# Side-chain swaps in a minibinder against a TfoX domain

Our target is a bacterial TfoX C-terminal domain-containing protein.

Target sequence: MLRKGFQDRTVVSQSKGKLRNIGPVSLKWLVEIGVESVSDLEQIGSVEAFCKVRAMGHNPSLNFLYALEGALLDIDWRELSLEECASLRKSVAGIK

Starting minibinder: SREEEVRRLIEEGRRLIREGAERLRRLAPESDEADDVVELLSAMLDEARRRGASPEAIADFLSQVRRFLAAEEEALEEAAAQ

Folding the sequences together gives this model.
């Protein structure tokens, strides 16, 4: 098993003002949609954040989406399950 | 040996990813989805190897890869039919 099951804790990360998995370009995109903290990201969620960045005219990769979810869970995005990744991809595909 | 079994499973995983990406490119030739899938699955497979995952854990991951690719293909086929 690549990752233990994530715990039933609050989804709010206690990362001190940093979004893990998020590089400089991705951070700039998030700031453009009003997301500067894990708390901001939690309020809208990874799917909505991805779609807002895409709606602004950027071409975010699906790995950006996975990085956002990893940030919310406070894990390396490579530790997400493929079931979680598939669910995220289906969600953004349904929004166009 | 178990090391040889891991090696064979990693090679099988790379083949599954390559073949799956080829199918996704055919379904959505103007999309970066295939490249994103290759990056995701390769990163996870490489991480499993780096962590010293057992042959059983890698085989289980490959089962998940097969399901993941099938779901992605289905989603793209459904979108193309719209």
């Amino acid at each position: 098993m690549l990752r233990k099951g994530f715990q039933d804790r609050t989804v709010v990360s206690q990362s001190k003002g940093k979004l893990r998995n998020i590089g400089p370009v991705s951070l700039k995109w998030l700031v453009e949609i009003g997301v500067e903290s894990v708390s901001d990201l939690e309020q809208i969620g990874s799917v909505e954040a991805f779609c807002k960045v895409r709606a602004m005219g950027h071409n975010p990769s699906l790995n950006f989406l996975y990085a956002l979810e990893g940030a919310l869970l406070d894990i390396d995005w490579r530790e997400l399950s493929l079931e979680e990744c598939a669910s995220l991809r289906k969600s953004v595909a349904g929004i166009k | 040996s178990r090391e040889e079994e891991v090696r064979r499973l990693i090679e099988e995983g790379r083949r599954l990813i390559r073949e799956g990406a080829e199918r996704l490119r055919r379904l959505a030739p103007e999309s970066d989805e295939a490249d994103d899938v290759v990056e995701l699955l390769s990163a996870m497979l490489d991480e499993a190897r780096r962590r010293g995952a057992s042959p059983e854990a890698i085989a289980d991951f490959l089962s998940q890869v097969r399901r993941f690719l099938a779901a992605e293909e289905e989603a793209l086929e459904e979108a193309a039919a719209q």

Every structure and outcome here comes from computation, and none has been measured in the lab.

## Round 1: E39→I

We begin in the binder's second helix with E39→I, which is predicted to be harmless. Glutamate packs against the target's N63 and hydrogen-bonds to it. Isoleucine keeps only the packing, so that bond seems dispensable. With nothing gained, the starting design remains the parent sequence, the best so far on which each round builds.

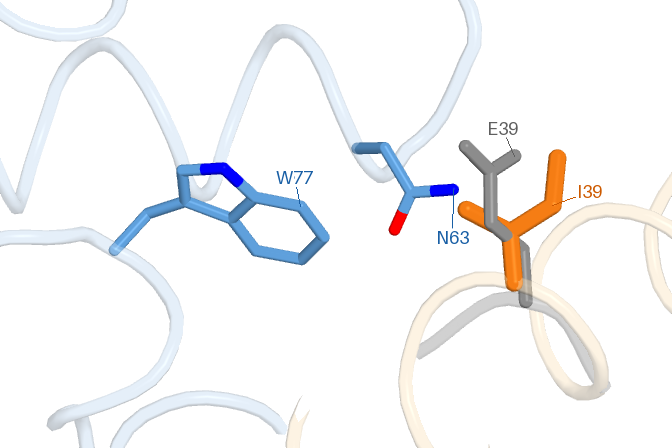
E39→I beside target N63 and W77, with the old side chain gray, the new one orange and the target's residues blue. Here and below, any dashes link polar atoms that lie close in one sampled model; the text follows the consensus of the predictions, so the two can differ.

## Round 2: E33→Y + A43→S

With E33→Y + A43→S, both in helix 2, the modelled interaction gets much stronger. Glutamate 33 forms a salt bridge with target R89, whereas tyrosine lies against both R89 and L62. A broad ring can cover a leucine and the greasy stem of an arginine, which may help. Serine 43, like alanine, nestles against target W77 and R78. The swaps arrive together, so we cannot divide the credit, and both enter the parent sequence.

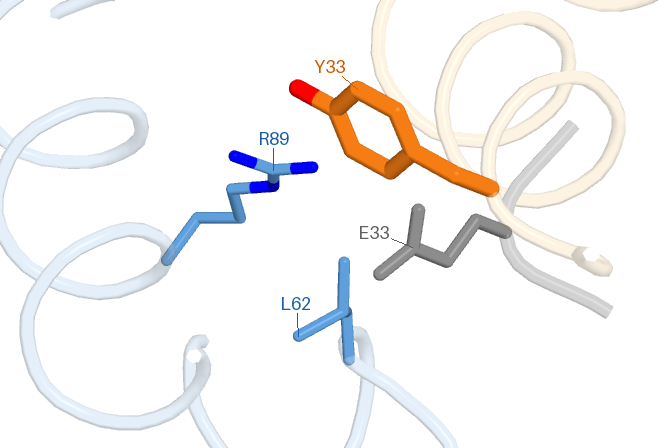
E33→Y with target L62 and R89.

## Round 3: L40→V + R51→I

Next comes L40→V + R51→I, predicted to be severely damaging. In the parent sequence, L40 sits mid-helix against target Y66, W77 and C85, while R51 pairs with target E79. The variant cannot be placed reliably on the target. Valine may be too short for that hydrophobic patch, but a salt bridge is removed too, so the cause stays open. We keep neither swap.

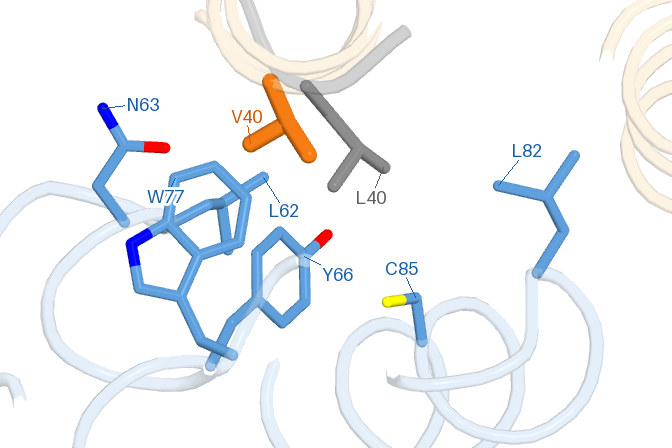
L40→V among target L62, N63, Y66, W77, L82 and C85.

## Round 4: Y33→Q

When we try Y33→Q, the modelled interaction gets weaker. Glutamine only grazes target R89 and gives up the ring's contact with L62. Binder L40 picks up target L82, apparently without making up the difference. Lost packing is one possible explanation, though a single replacement cannot establish it. Tyrosine stays.

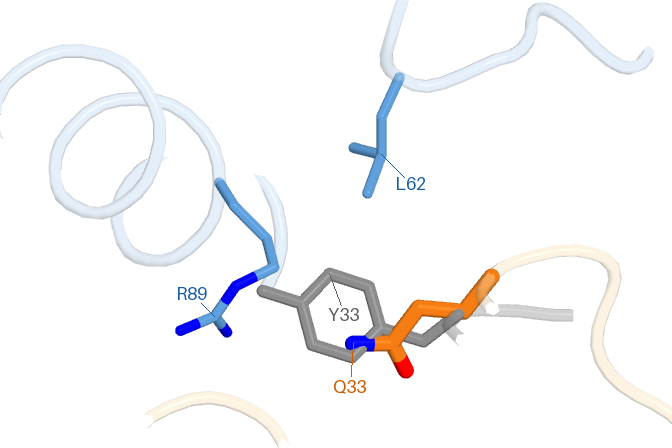
Y33→Q next to target L62 and R89.

## Round 5: E47→D

Further along helix 2, E47→D is predicted to be tolerated. The shorter acid still rests against target R78 but no longer forms the salt bridge. That suggests the charge pair contributes little, as is common where water competes for charged groups. The parent sequence is unchanged.

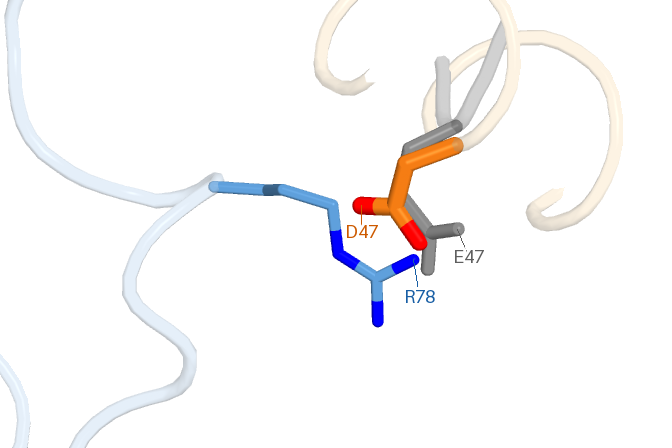
E47→D alongside target R78.

## Round 6: L40→G + R50→K

The pair L40→G + R50→K is predicted to be very harmful, and no dependable bound arrangement emerges. Glycine removes the side chain that meets target Y66, W77 and C85, and it also tends to loosen helices. Lysine preserves the positive charge that binder R50 holds near target R78. Glycine is the likelier culprit, though it is not tested alone, and both swaps are dropped.

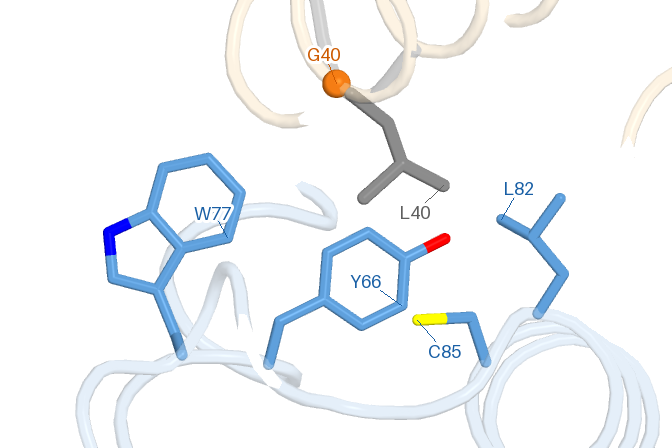
L40→G, with the variant laid onto the earlier design's pose, amid target Y66, W77, L82 and C85.

## Round 7: E47→Y

Now take E47→Y, which is predicted to be advantageous. Glutamate engages only target R78. Tyrosine gives up that salt bridge but spreads across D76, R78 and E79, and hydrogen-bonds to E79. A large ring with a polar tip plausibly suits this charged stretch better than a single opposing charge does. Y47 joins the parent sequence.

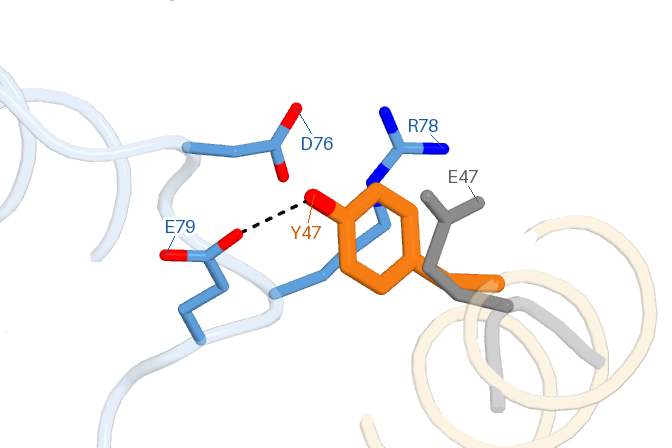
E47→Y against target D76, R78 and E79.

## Round 8: E39→Q + R50→D

After E39→Q + R50→D, the modelled interaction stays about the same. Glutamine preserves both the packing and the hydrogen bond with target N63. Aspartate removes the positive charge near target R78 but finds no lasting partner. We might expect relief of that repulsion to help, yet the pair shows no net benefit and is set aside.

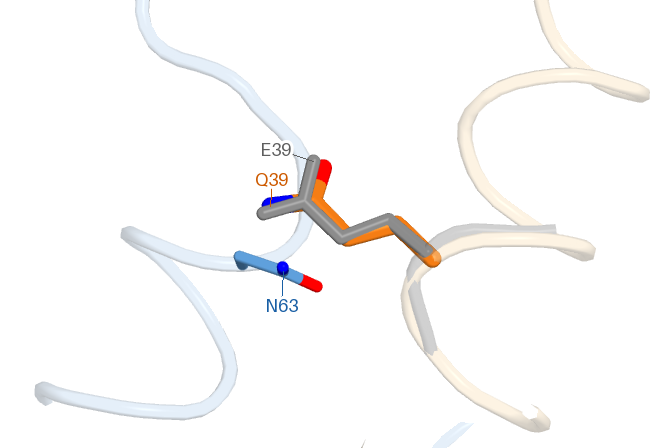
E39→Q facing target N63.

## Round 9: D36→K + M44→I

Under D36→K + M44→I, the modelled interaction gets far weaker. In the parent sequence, D36 touches target L62, and M44 lies against target R78, L80 and L82. The variant binds in a different modelled pose, with K36 at the target's V31 and E36, and I44 at its I22. Either the charge reversal or the stiffer, branched side chain could upset the original fit. Neither is carried forward.

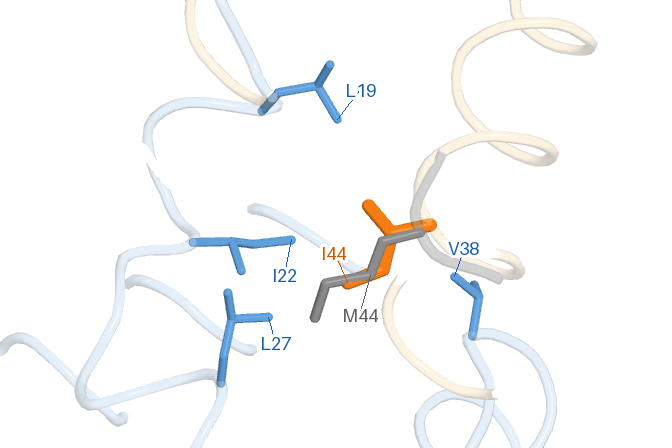
M44→I, with the old binder laid onto the new pose, near target L19, I22, L27 and V38.

## Round 10: L40→K + M44→Y

Changing neighbouring turns of helix 2, L40→K + M44→Y is predicted to be highly damaging. No trustworthy pose remains. Lysine would bring a charge to the patch around target Y66 and W77, and tyrosine a rigid ring where flexible methionine fits beside target L80 and L82. Either could be responsible, and we retain L40 and M44.

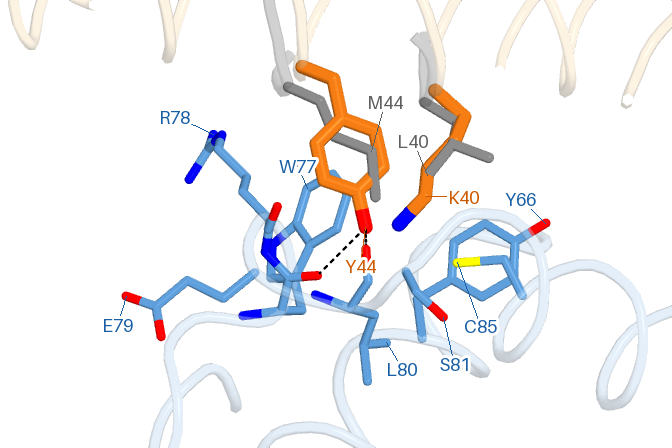
M44→Y and L40→K with target Y66, W77, R78, E79, L80, S81 and C85.

## Round 11: E39→N

The swap E39→N is predicted to be harmless. Asparagine keeps the hydrogen bond to target N63 and loses the packing, the reverse of what isoleucine does. This position appears undemanding, and the parent sequence keeps its glutamate.

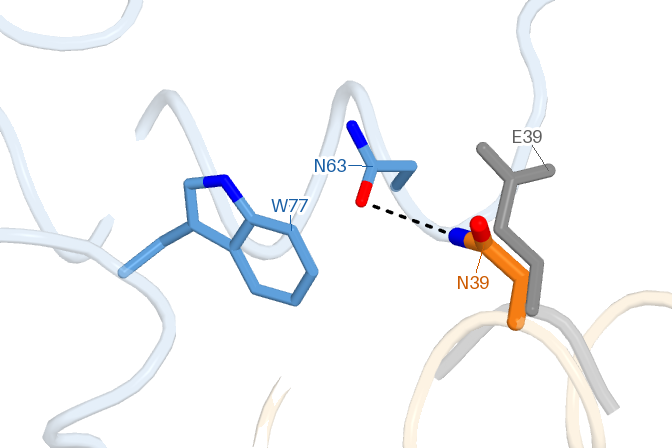
E39→N close to target N63 and W77.

## Round 12: S43→R

For S43→R, the prediction is harmful. Both side chains pack against target W77 and R78, so the contacts alone do not explain it. Arginine may crowd this spot or bring its charge too near the target's own arginine. We stay with serine.

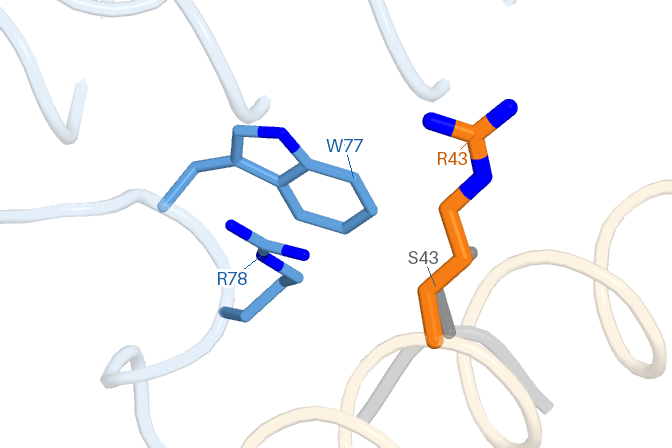
S43→R beside target W77 and R78.

## Round 13: M44→A

With M44→A, the modelled interaction gets weaker. Methionine reaches target R78, L80 and L82, while alanine merely brushes R78. Because this swap stands alone, it gives direct support for the value of methionine, probably through its nonpolar reach to the leucines. M44 is retained.

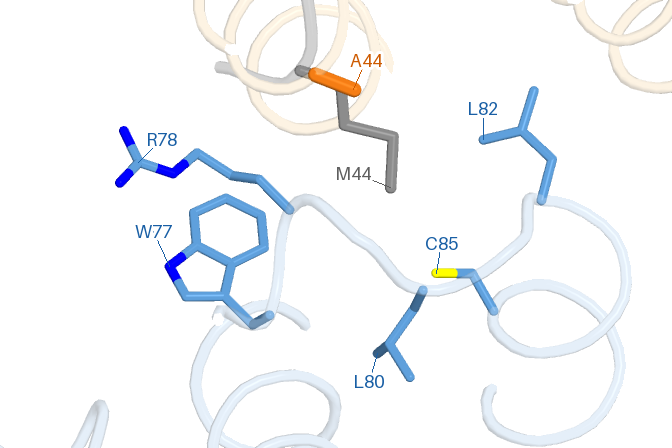
M44→A among target W77, R78, L80, L82 and C85.

## Round 14: R51→M

Toward the end of helix 2, R51→M is predicted to be tolerated. In the current parent sequence, R51 no longer holds its earlier salt bridge to target E79, and methionine makes no consistent contact either. This hints that valine was the problem in round 3, although both the background and the replacement differ. Arginine remains.

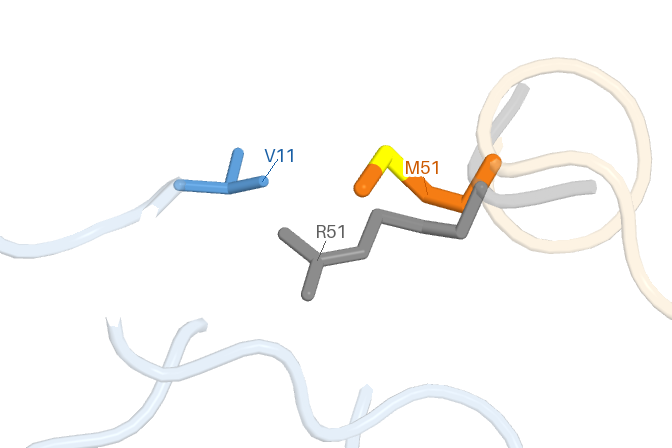
R51→M, with the old binder laid onto the new pose, and target V11.

## Round 15: Q64→Y

Moving to the binder's third helix, Q64→Y is predicted to be very harmful. Glutamine only skims target L82, yet with tyrosine the complex has no convincing pose. That faint contact does not account for such a loss, though there may simply be no room for a ring. We keep glutamine.

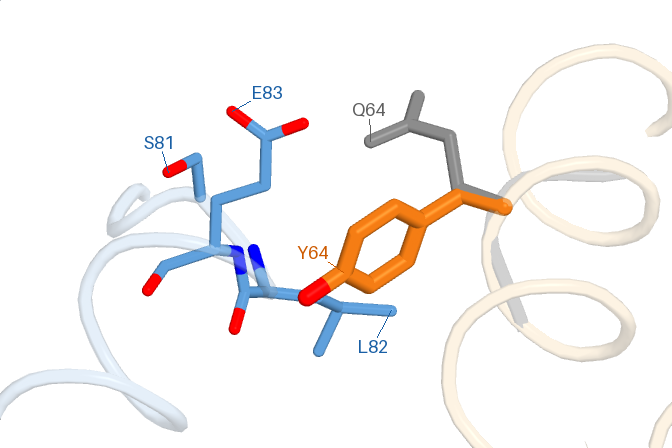
Q64→Y, with the variant laid onto the earlier design's pose, by target S81, L82 and E83.

## Round 16: Y47→A

The swap Y47→A is predicted to be damaging. Alanine still meets target R78 but loses D76 and E79, including the hydrogen bond. Binder M44 also slips away from target L80. Since both acids likewise fall short of tyrosine, the ring's wider coverage seems to be what counts. Y47 stays.

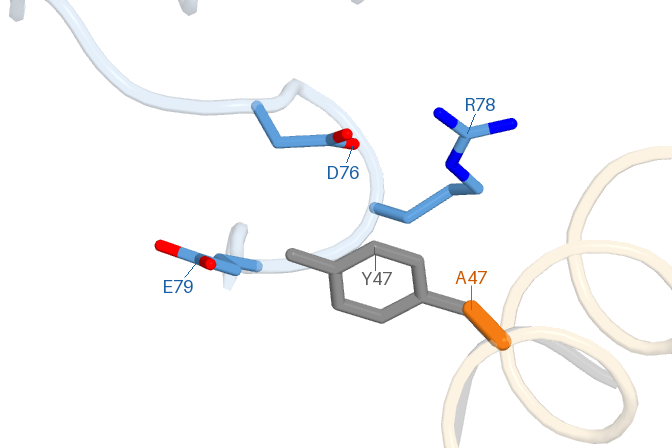
Y47→A with target D76, R78 and E79.

## Round 17: Y33→D

With Y33→D, the modelled interaction is essentially unchanged. Aspartate leaves target L62 and scarcely reaches R89, while binder F68 in helix 3 gains packing on R89. That contact, or the attraction of an acid to arginine, may compensate in a way glutamine does not. So a ring is not essential here, and we cannot assign the gain in round 2 to its packing alone. The parent sequence stands.

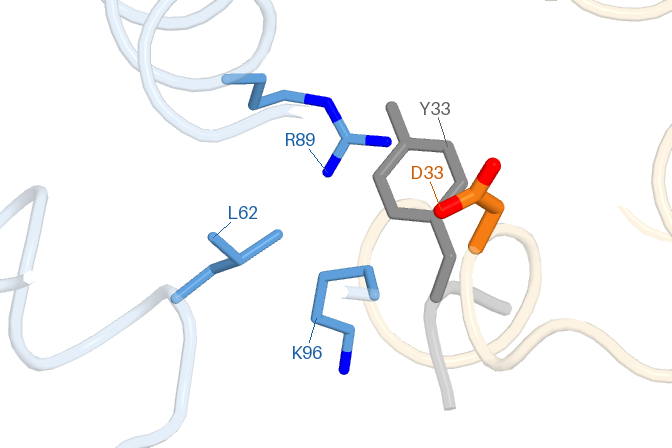
Y33→D near target L62, R89 and K96.

## The resulting design

The best design overall comes from round 7 and carries E33→Y + A43→S + E47→Y. Its modelled interaction is much stronger than that of the starting design, and its interface is predicted with confidence.

Final sequence: SREEEVRRLIEEGRRLIREGAERLRRLAPESDYADDVVELLSSMLDYARRRGASPEAIADFLSQVRRFLAAEEEALEEAAAQ

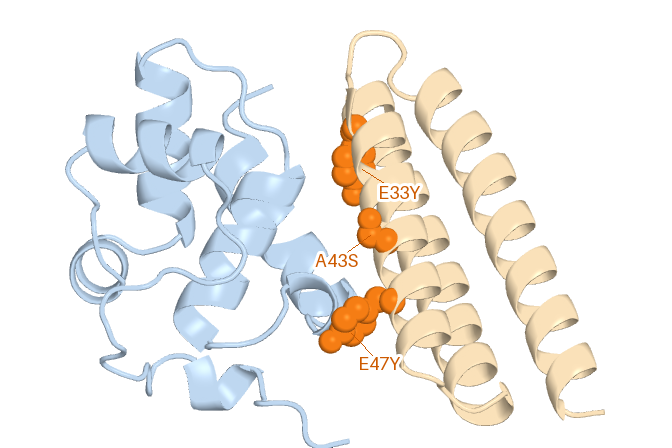
The whole final complex, with the target pale blue, the binder pale orange and the side chains that differ from the start as orange spheres.

## What this target wants

The predictions favor a nonpolar core on binder helix 2, with leucine at 40 against target Y66, W77 and C85, and methionine at 44 reaching target R78, L80 and L82. Every variant that alters either fares worse, although only M44 is tested alone. Binder L41, F61 and F68 also cover target L82, but are never varied.

Around that core, they favor tyrosine at binder position 47, spanning target D76 to E79, and a small residue such as serine at 43. At 33, tyrosine and aspartate both serve. Positions 39, 50 and 51 look permissive, and salt bridges seem to matter less than fit.

They disfavor glutamine at 33, arginine at 43, alanine at 44 or 47, and tyrosine at 64. With the caution due to paired swaps, they also argue against shrinking or charging position 40, placing a branched or aromatic side chain at 44, and reversing the charge at 36.